Side-chain substitutions in a minibinder against ribosomal protein bS6

Target, small ribosomal subunit protein bS6 from Arcobacter: MSKIKHYETMFILKPTLTDEETVAQIDTIRGIIEKNGGEIISADNVGQRELAYEIEKCKRGYYYVIYFQGNPAGIAEIERNYRMNENLIRFIFIKYDSKKEVASWTKMSDEAAKKANK

Starting binder, 64 residues: QNGIEVILPSEGFSYEEYIEMVEDYIEYLKEMVKNGEMSKEDGEKMIEVMKAVIKILEELKAKQ

Modelled complex:
């Protein structure tokens, strides 16, 4: 119980997915987080962006950011599922620990929630 | 720094690729402020955090 941590994950999906496939992939990824003990607090649906560099022959990618709380023990399995997903061209996880950094996480999570409610 | 940890795959990655990913997100945040979709104050705070993430990535790169 005292091992709940504040996480941010950012990932890029292949730009060739249809809108329906993109939503399905996001739903799958959210499910992987929840299955492994993550509680999703908010998300920033960034959308298609032109990449500074080509990634796996793609010049564009669909960015999505999730703010979640969870047990560190679940992160390895979430990462393993991300690696096996051929539609994820890149991903990162960020953990926020100190009071200052958790406050930053909270503010970013709140901003994502506000944007989603517009 | 000590309150932020970046978690990367154990192998098969380039620090440059992850730095670029975070830089692109910073550019997105700047656009949100410019377009009025995010306040300047909120955007600047989020960008500051993302720059700290880049600094961590750069430090990790320098140690390899």
């Amino acid at each position: 119980m005292s091992k709940i941590k504040h996480y941010e994950t950012m990932f890029i999906l292949k730009p060739t997915l249809t809108d329906e496939e993109t939503v399905a992939q996001i739903d799958t990824i959210r499910g992987i987080i929840e299955k492994n003990g993550g509680e999703i607090i908010s998300a920033d649906n960034v959308g298609q962006r032109e990449l500074a560099y080509e990634i796996e022959k793609c010049k564009r990618g669909y960015y999505y950011v999730i703010y979640f709380q969870g047990n560190p023990a679940g992160i390895a399995e979430i990462e393993r599922n991300y690696r096996m997903n051929e539609n994820l061209i890149r991903f990162i996880f960020i953990k926020y620990d100190s009071k200052k950094e958790v406050a930053s996480w909270t503010k970013m999570s709140d901003e994502a929630a506000k944007k989603a409610n517009k | 720094q000590n309150g932020i940890e970046v978690i990367l795959p154990s192998e098969g990655f380039s620090y440059e690729e992850y730095i670029e990913m975070v830089e692109d997100y910073i550019e997105y945040l700047k656009e949100m402020v410019k377009n009025g979709e995010m306040s300047k104050e909120d955007g600047e705070k989020m960008i500051e955090v993302m720059k700290a993430v880049i600094k961590i990535l750069e430090e990790l790169k320098a140690k390899q």

The binder's strand pairs with the target strand at F93 and K95. Its first helix crosses the target's sheet, where M10, I12, Y63 and I92 are flanked by charged D44, R49 and R90. Its second helix meets the target helix bearing K107, M108 and E111. All structures and binding outcomes here are computed, not measured. Each candidate is compared with the parent, the best design so far, and substitutions always refer to the binder.

The first candidate is E20Q/E31D/K45E. E20 rests on target Y53 and E31 pairs with target R49, both from helix 1, while K45 in helix 2 faces like-charged target K107. Predicted binding holds, and the parent stays. D31 keeps its salt bridge, Q20 hydrogen-bonds to the target backbone and E45 pairs with target K107, so added polar contacts need not bring a gain.

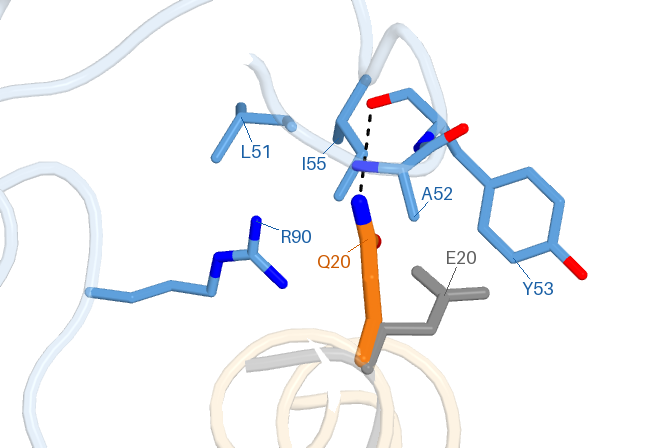
E20Q near target A52 and Y53, with the old side chain gray, the new one orange and target residues blue. The close-ups each come from a single predicted structure, whose polar contacts are dashed; the description keeps to bonds found in a majority of the models.

Y18A/Y25E/Y28L replaces the tyrosines of helix 1. Y18 lies against target R90, F91 and I92, Y25 covers target M10, V46 and V65, and Y25 and Y28 hydrogen-bond to target D44. What this does is reduce predicted binding. A18 hardly reaches the target, E25 approaches like-charged target E8, and L28 cannot hydrogen-bond. Lost aromatic surface probably contributes.

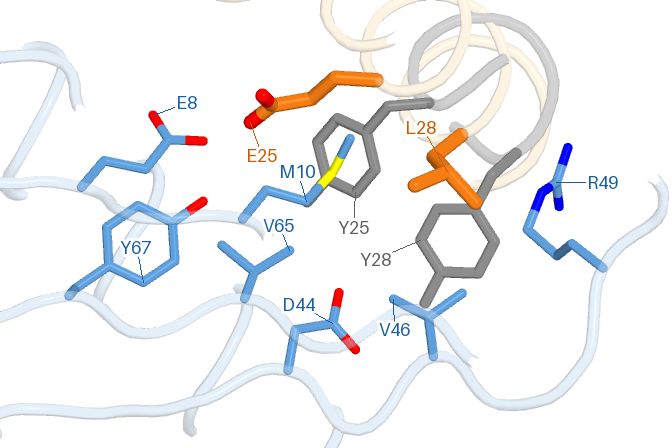
Y25E/Y28L with target E8, M10, D44, V46 and R49.

M21N/Y25L/K45S changes the same Y25 and K45, plus M21, which nestles from helix 1 among target M10, F11, I12 and I92. The trio is expected to weaken the complex. N21 reaches only target I12 and Y63, L25 loses target D44, V46 and V65, and S45 just grazes the target. The hydrophobic patch appears less well filled.

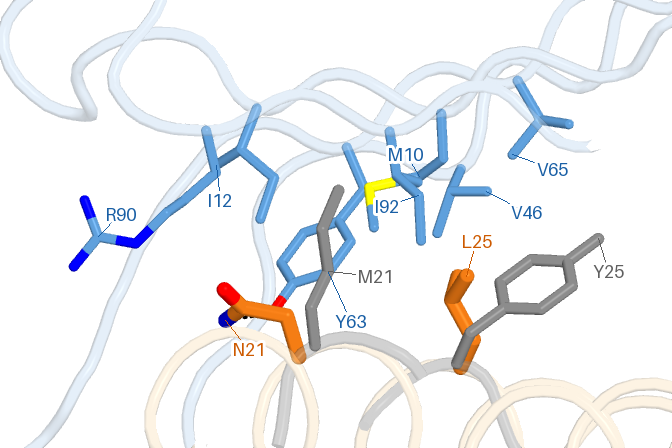
M21N/Y25L with target M10, I12, Y63 and V65.

E5D/M21Q/D42S/M50W alters M21 again, along with strand residue E5, paired with target K95. In helix 2, D42 pairs with target K107 and M50 skims target I94. I read the prediction as a loss for binding. D5 keeps its salt bridge, S42 hydrogen-bonds to target E111 and W50 gains contacts, but Q21 retains only target M10 and I12. A polar side chain may suit that greasy patch poorly.

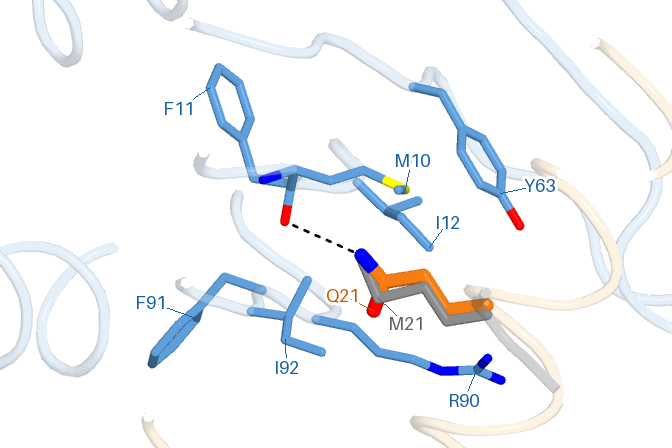
M21Q with target M10, I12 and I92.

E5W/S10D/Y28I/E37D changes E5 at target K95, Y28 at target D44 and K115, and two loop residues with only glancing contacts. This variant is predicted to bind less strongly. D37 gains a salt bridge to target K118, but W5 loses its own, D10 has no lasting contact, and I28 gives up the tyrosine's hydrogen bonds, a plausible cost.

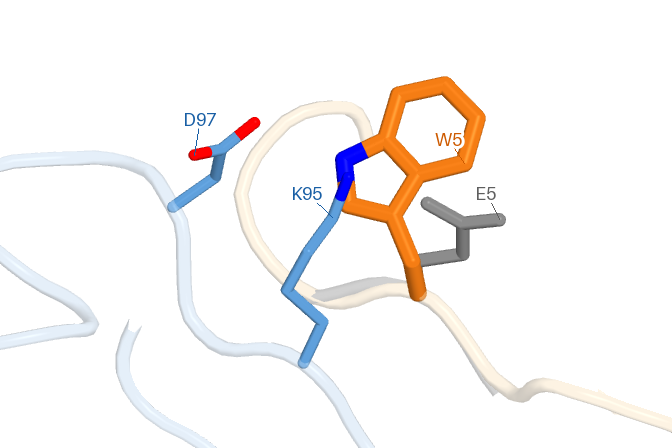
E5W beside target K95 and D97.

In I7L/S10G/Y18F/E31A, strand residue I7 starts against target F93, S10 near target E79, Y18 bonded to the backbone of target F91, and E31 paired with target R49. The modelled complex seems more loosely bound. L7 keeps the strand pairing and G10 bonds to target E79, but the binder shifts. F18 disengages, A31 loses the salt bridge and M21 leaves target M10, F11 and I12, which may explain the decline.

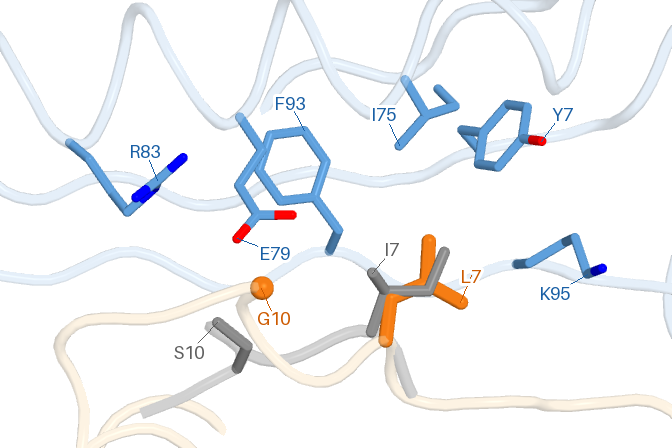
I7L/S10G with target Y7, E79 and F93.

E5K/L8W/Y18F concerns E5, paired with target K95, and loop residue L8 and Y18, both touching target I92. Predicted binding worsens. K5 keeps only backbone pairing, W8 leaves target I92, and F18 touches that residue alone. Placing one lysine beside another may add to the cost of thinner packing.

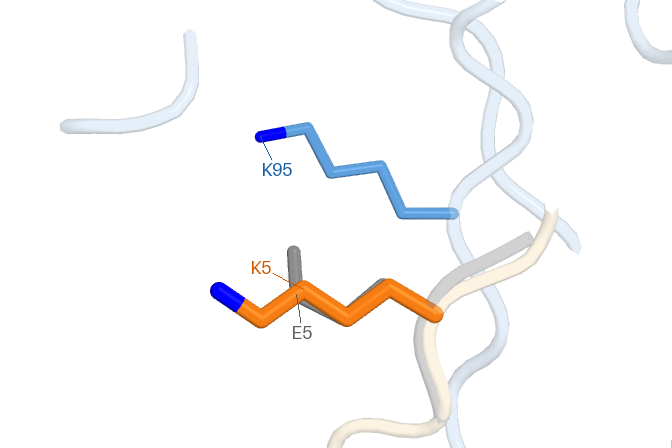
E5K beside target K95.

S14P/E17A/D24N changes a loop serine with no lasting contact and two acids in helix 1. E17 pairs with target R90, and D24 hydrogen-bonds to target A52 and Y63. The effect is to boost predicted binding, and this becomes the parent. A17 fits against target Y53 and R90, N24 bonds to target R49 and the E50 backbone, and binder F13 and E16 gain contacts. Small alanine may let the helix settle, and proline may stiffen its approach, but their shares cannot be separated.

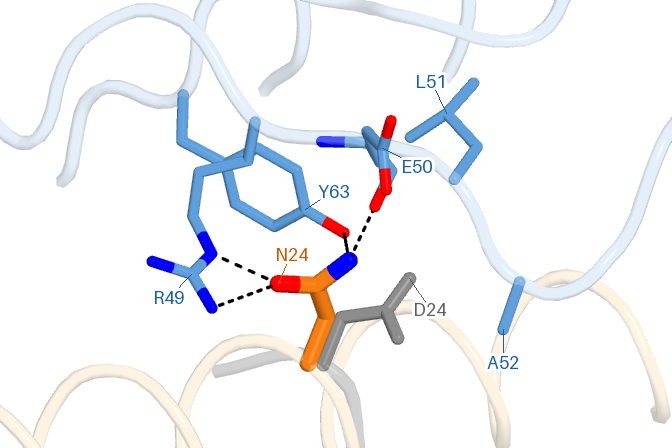
D24N with target R49, E50, A52 and Y63.

V6Y/N24R/Y28E replaces strand residue V6, which brushes target F93, and N24 and Y28, which bond to target R49 and D44 respectively. These changes are expected to weaken the complex greatly. No reliable binding arrangement emerges, so new contacts cannot be read. Repulsion is plausible, since each new charge would face its like.

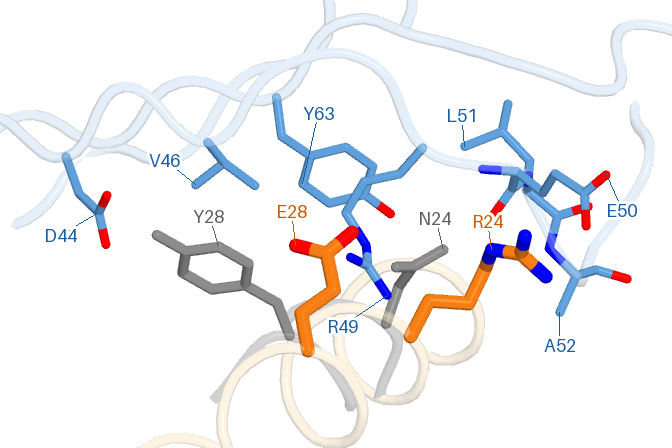
N24R/Y28E laid onto the parent's pose, near target D44, R49 and Y63.

N2D/P9R/Y18F changes N2, loosely near target S98, loop residue P9, against target F91, and Y18, now against target R90 and I92. I see a non-event for predicted binding, and the parent stays. D2 remains peripheral, R9 makes a backbone hydrogen bond to target R83, and F18 keeps both contacts. In this parent the ring seems sufficient without its hydroxyl.

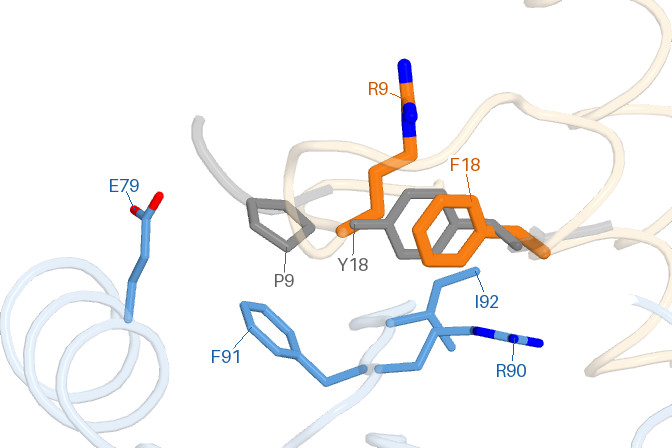
Y18F/P9R with target E79, R90, F91 and I92.

V6L/P9I/V49E revisits V6 near target F93 and P9 at target F91, and changes V49, which meets target Y96 and M108 from helix 2. The variant is predicted to bind less strongly. L6 and I9 reach target I92 as binder L8 leaves it. E49 bonds to target S104 but loses target Y96 and approaches target E101, where a negative charge is likely unwelcome.

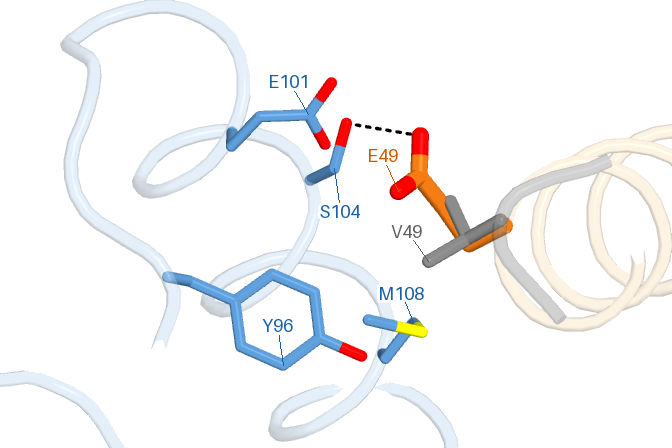
V49E with target Y96, E101, S104 and M108.

Y18L/Y28K/E31M/M38W replaces Y18 at target R90 and I92, Y28 at target D44, V46 and R49, E31 at target R49, and loop residue M38 near target E111. The modelled complex seems far more loosely bound. K28 pairs with target D44 and W38 meets target E111, but L18 scarcely engages and M31 loses contact. A new salt bridge apparently cannot offset losing two rings and another salt bridge.

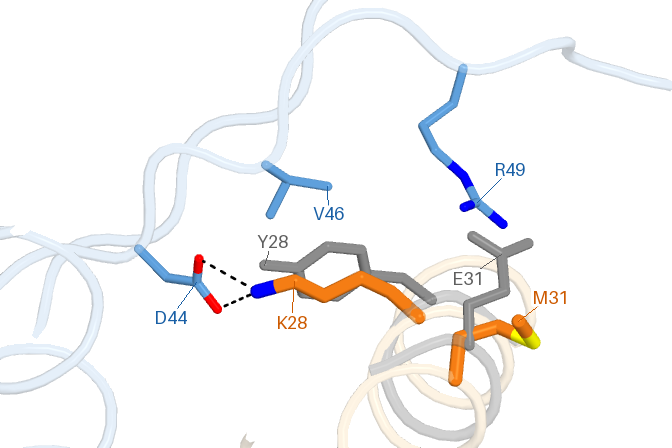
Y28K/E31M with target D44, V46 and R49.

In Y18Q/E20Q/N24D/K61L, Y18 and E20 both start against target R90, N24 bonds to target R49 and E50, and K61 has no lasting contact. Predicted binding worsens. The binder moves, Q18 disengages, Q20 trades a salt bridge for a hydrogen bond, and D24 returns to target A52 and Y63. L61 stays clear. Losing the ring and the asparagine's bonds may both matter.

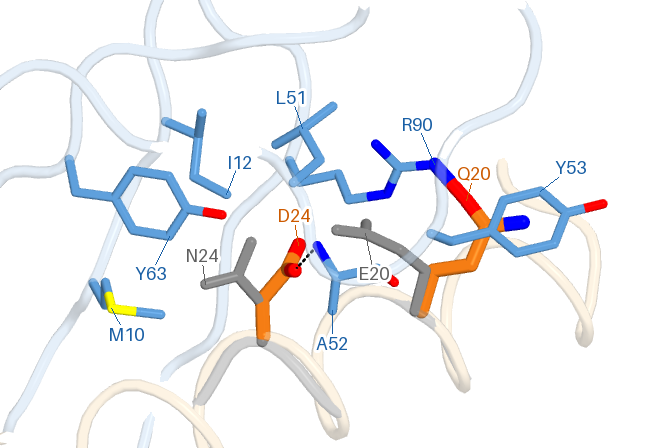
N24D/E20Q near target A52, Y53, Y63 and R90, with the old binder laid onto the new pose.

F13D/D42N/V49T/A52K changes loop residue F13, against target I55, I89 and R90, and three positions in helix 2. D42 sits between target K107 and E111, V49 meets target Y96 and M108, and binder A52 has no lasting contact. Together they boost predicted binding, giving a new parent. D13 pairs with target R90, N42 hydrogen-bonds to both neighbors, T49 keeps the valine's contacts, and K52 pairs with target E101 despite nearby target K100. Better charge matching is a likely reason.

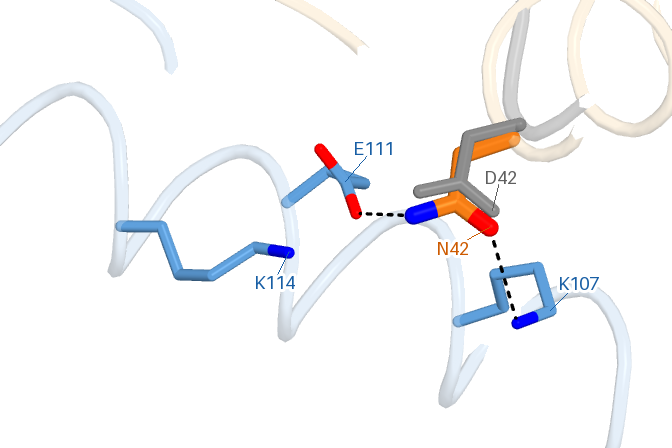
D42N with target K107, E111 and K114.

V6I/A17M/K52D alters V6, now against target I92, A17 against target Y53 and R90, and K52, paired with target E101. It is expected to weaken the complex. I6 and M17 make only faint contacts, and D52 faces target E101 with the same charge. Attraction probably turns into repulsion there.

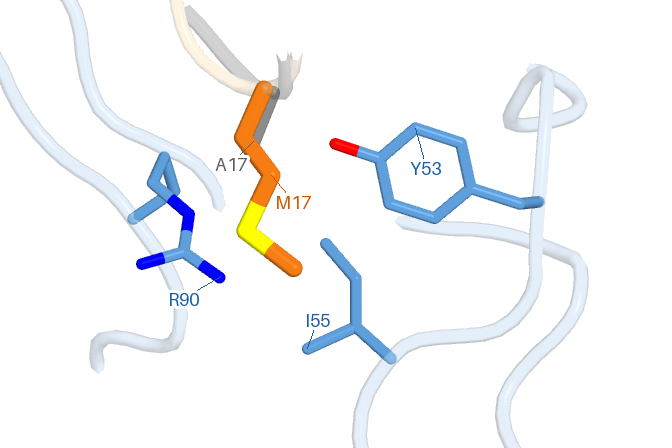
A17M with target Y53, I55 and R90.

G3D/A17D/E37K/V53M changes G3, backbone-bonded to target D97, A17 at target Y53 and R90, unengaged E37, and V53, which touches target I94 from helix 2. I count this as a predicted loss. D3 adds contacts, D17 pairs with target R90, K37 stays free and M53 keeps its partner. Although binder E16 leaves target Y53, the contacts do not clearly explain the result.

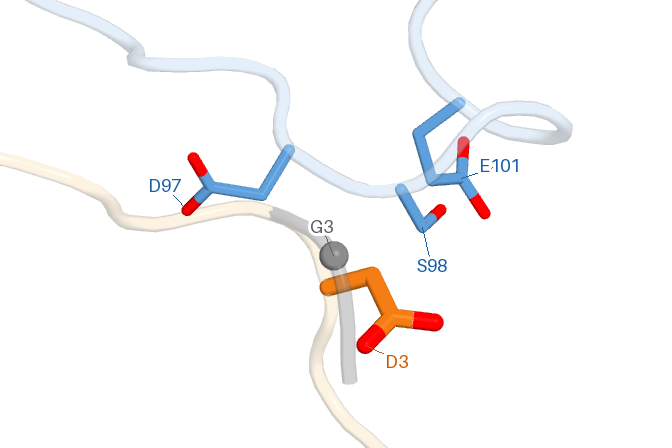
G3D with target D97, S98 and E101.

E5Q/E11Q/Y25F replaces E5, paired with target K95, loop residue E11, just grazing target R83, and Y25, bonded to target D44. This variant is predicted to bind about as strongly, and the parent stays. Q11 has no lasting contact, Q5 hydrogen-bonds to target K95, and F25 still covers target M10, V46 and V65. The ring appears to matter more than its hydroxyl.

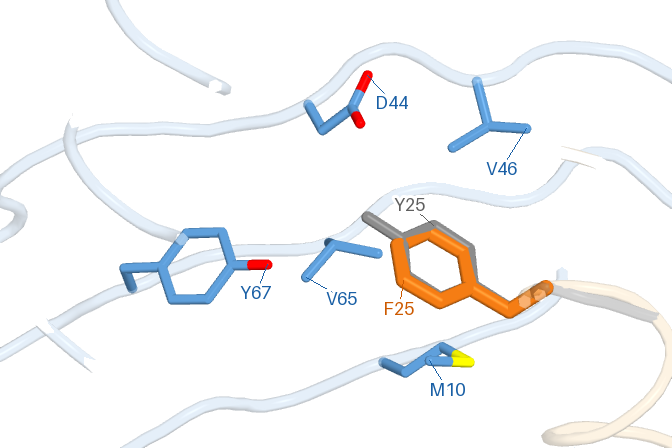
Y25F with target M10, D44, V46 and V65.

I4T/E5V/I7E/M21F changes three strand residues, I4 at target Y96 and E101, E5 at target K95 and I7 at target F93, plus M21 in the hydrophobic patch. The modelled complex seems far more loosely bound. Backbone pairing survives, but T4 and E7 lose their aromatic partners and V5 loses the salt bridge. F21 fills the patch, yet binder E16 and A17 shed contacts. A stripped strand and a rigid ring may both contribute.

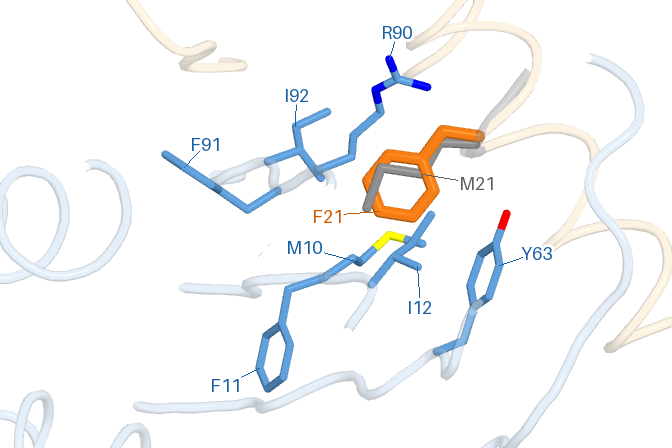
M21F with target M10, F11, I12, Y63 and I92.

The best design carries S14P/E17A/D24N and F13D/D42N/V49T/A52K, and is predicted to bind far better than the start, with a confidently modelled interface.

Final sequence: QNGIEVILPSEGDPYEAYIEMVENYIEYLKEMVKNGEMSKENGEKMIETMKKVIKILEELKAKQ

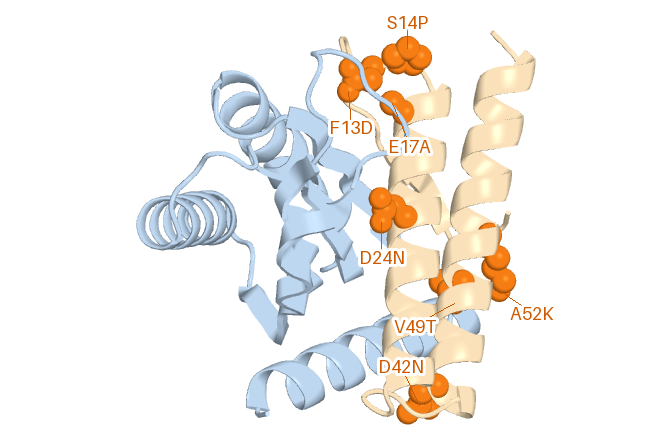
The final complex, target pale blue and binder pale orange, with side chains that differ from the start as orange spheres.

Because substitutions came in groups, the lessons for single positions are inferences. The predictions favor a strand paired with target F93 and K95, with hydrophobic I4 and I7 and glutamate or glutamine at 5. In helix 1 they favor flexible M21 in the target's hydrophobic patch, aromatic rings at 18 and 25, and Y28 beside target D44. Around that core they favor small A17, neutral N24, and acids at 13 and 31 for target R90 and R49. In helix 2 they favor N42 between opposite charges, valine or threonine at 49, and K52 for target E101.

They disfavor polar residues at 21, non-aromatic replacements for the tyrosines, and acids at 49 or 52 near target E101. An extra salt bridge is unlikely to help if it comes at the expense of core packing.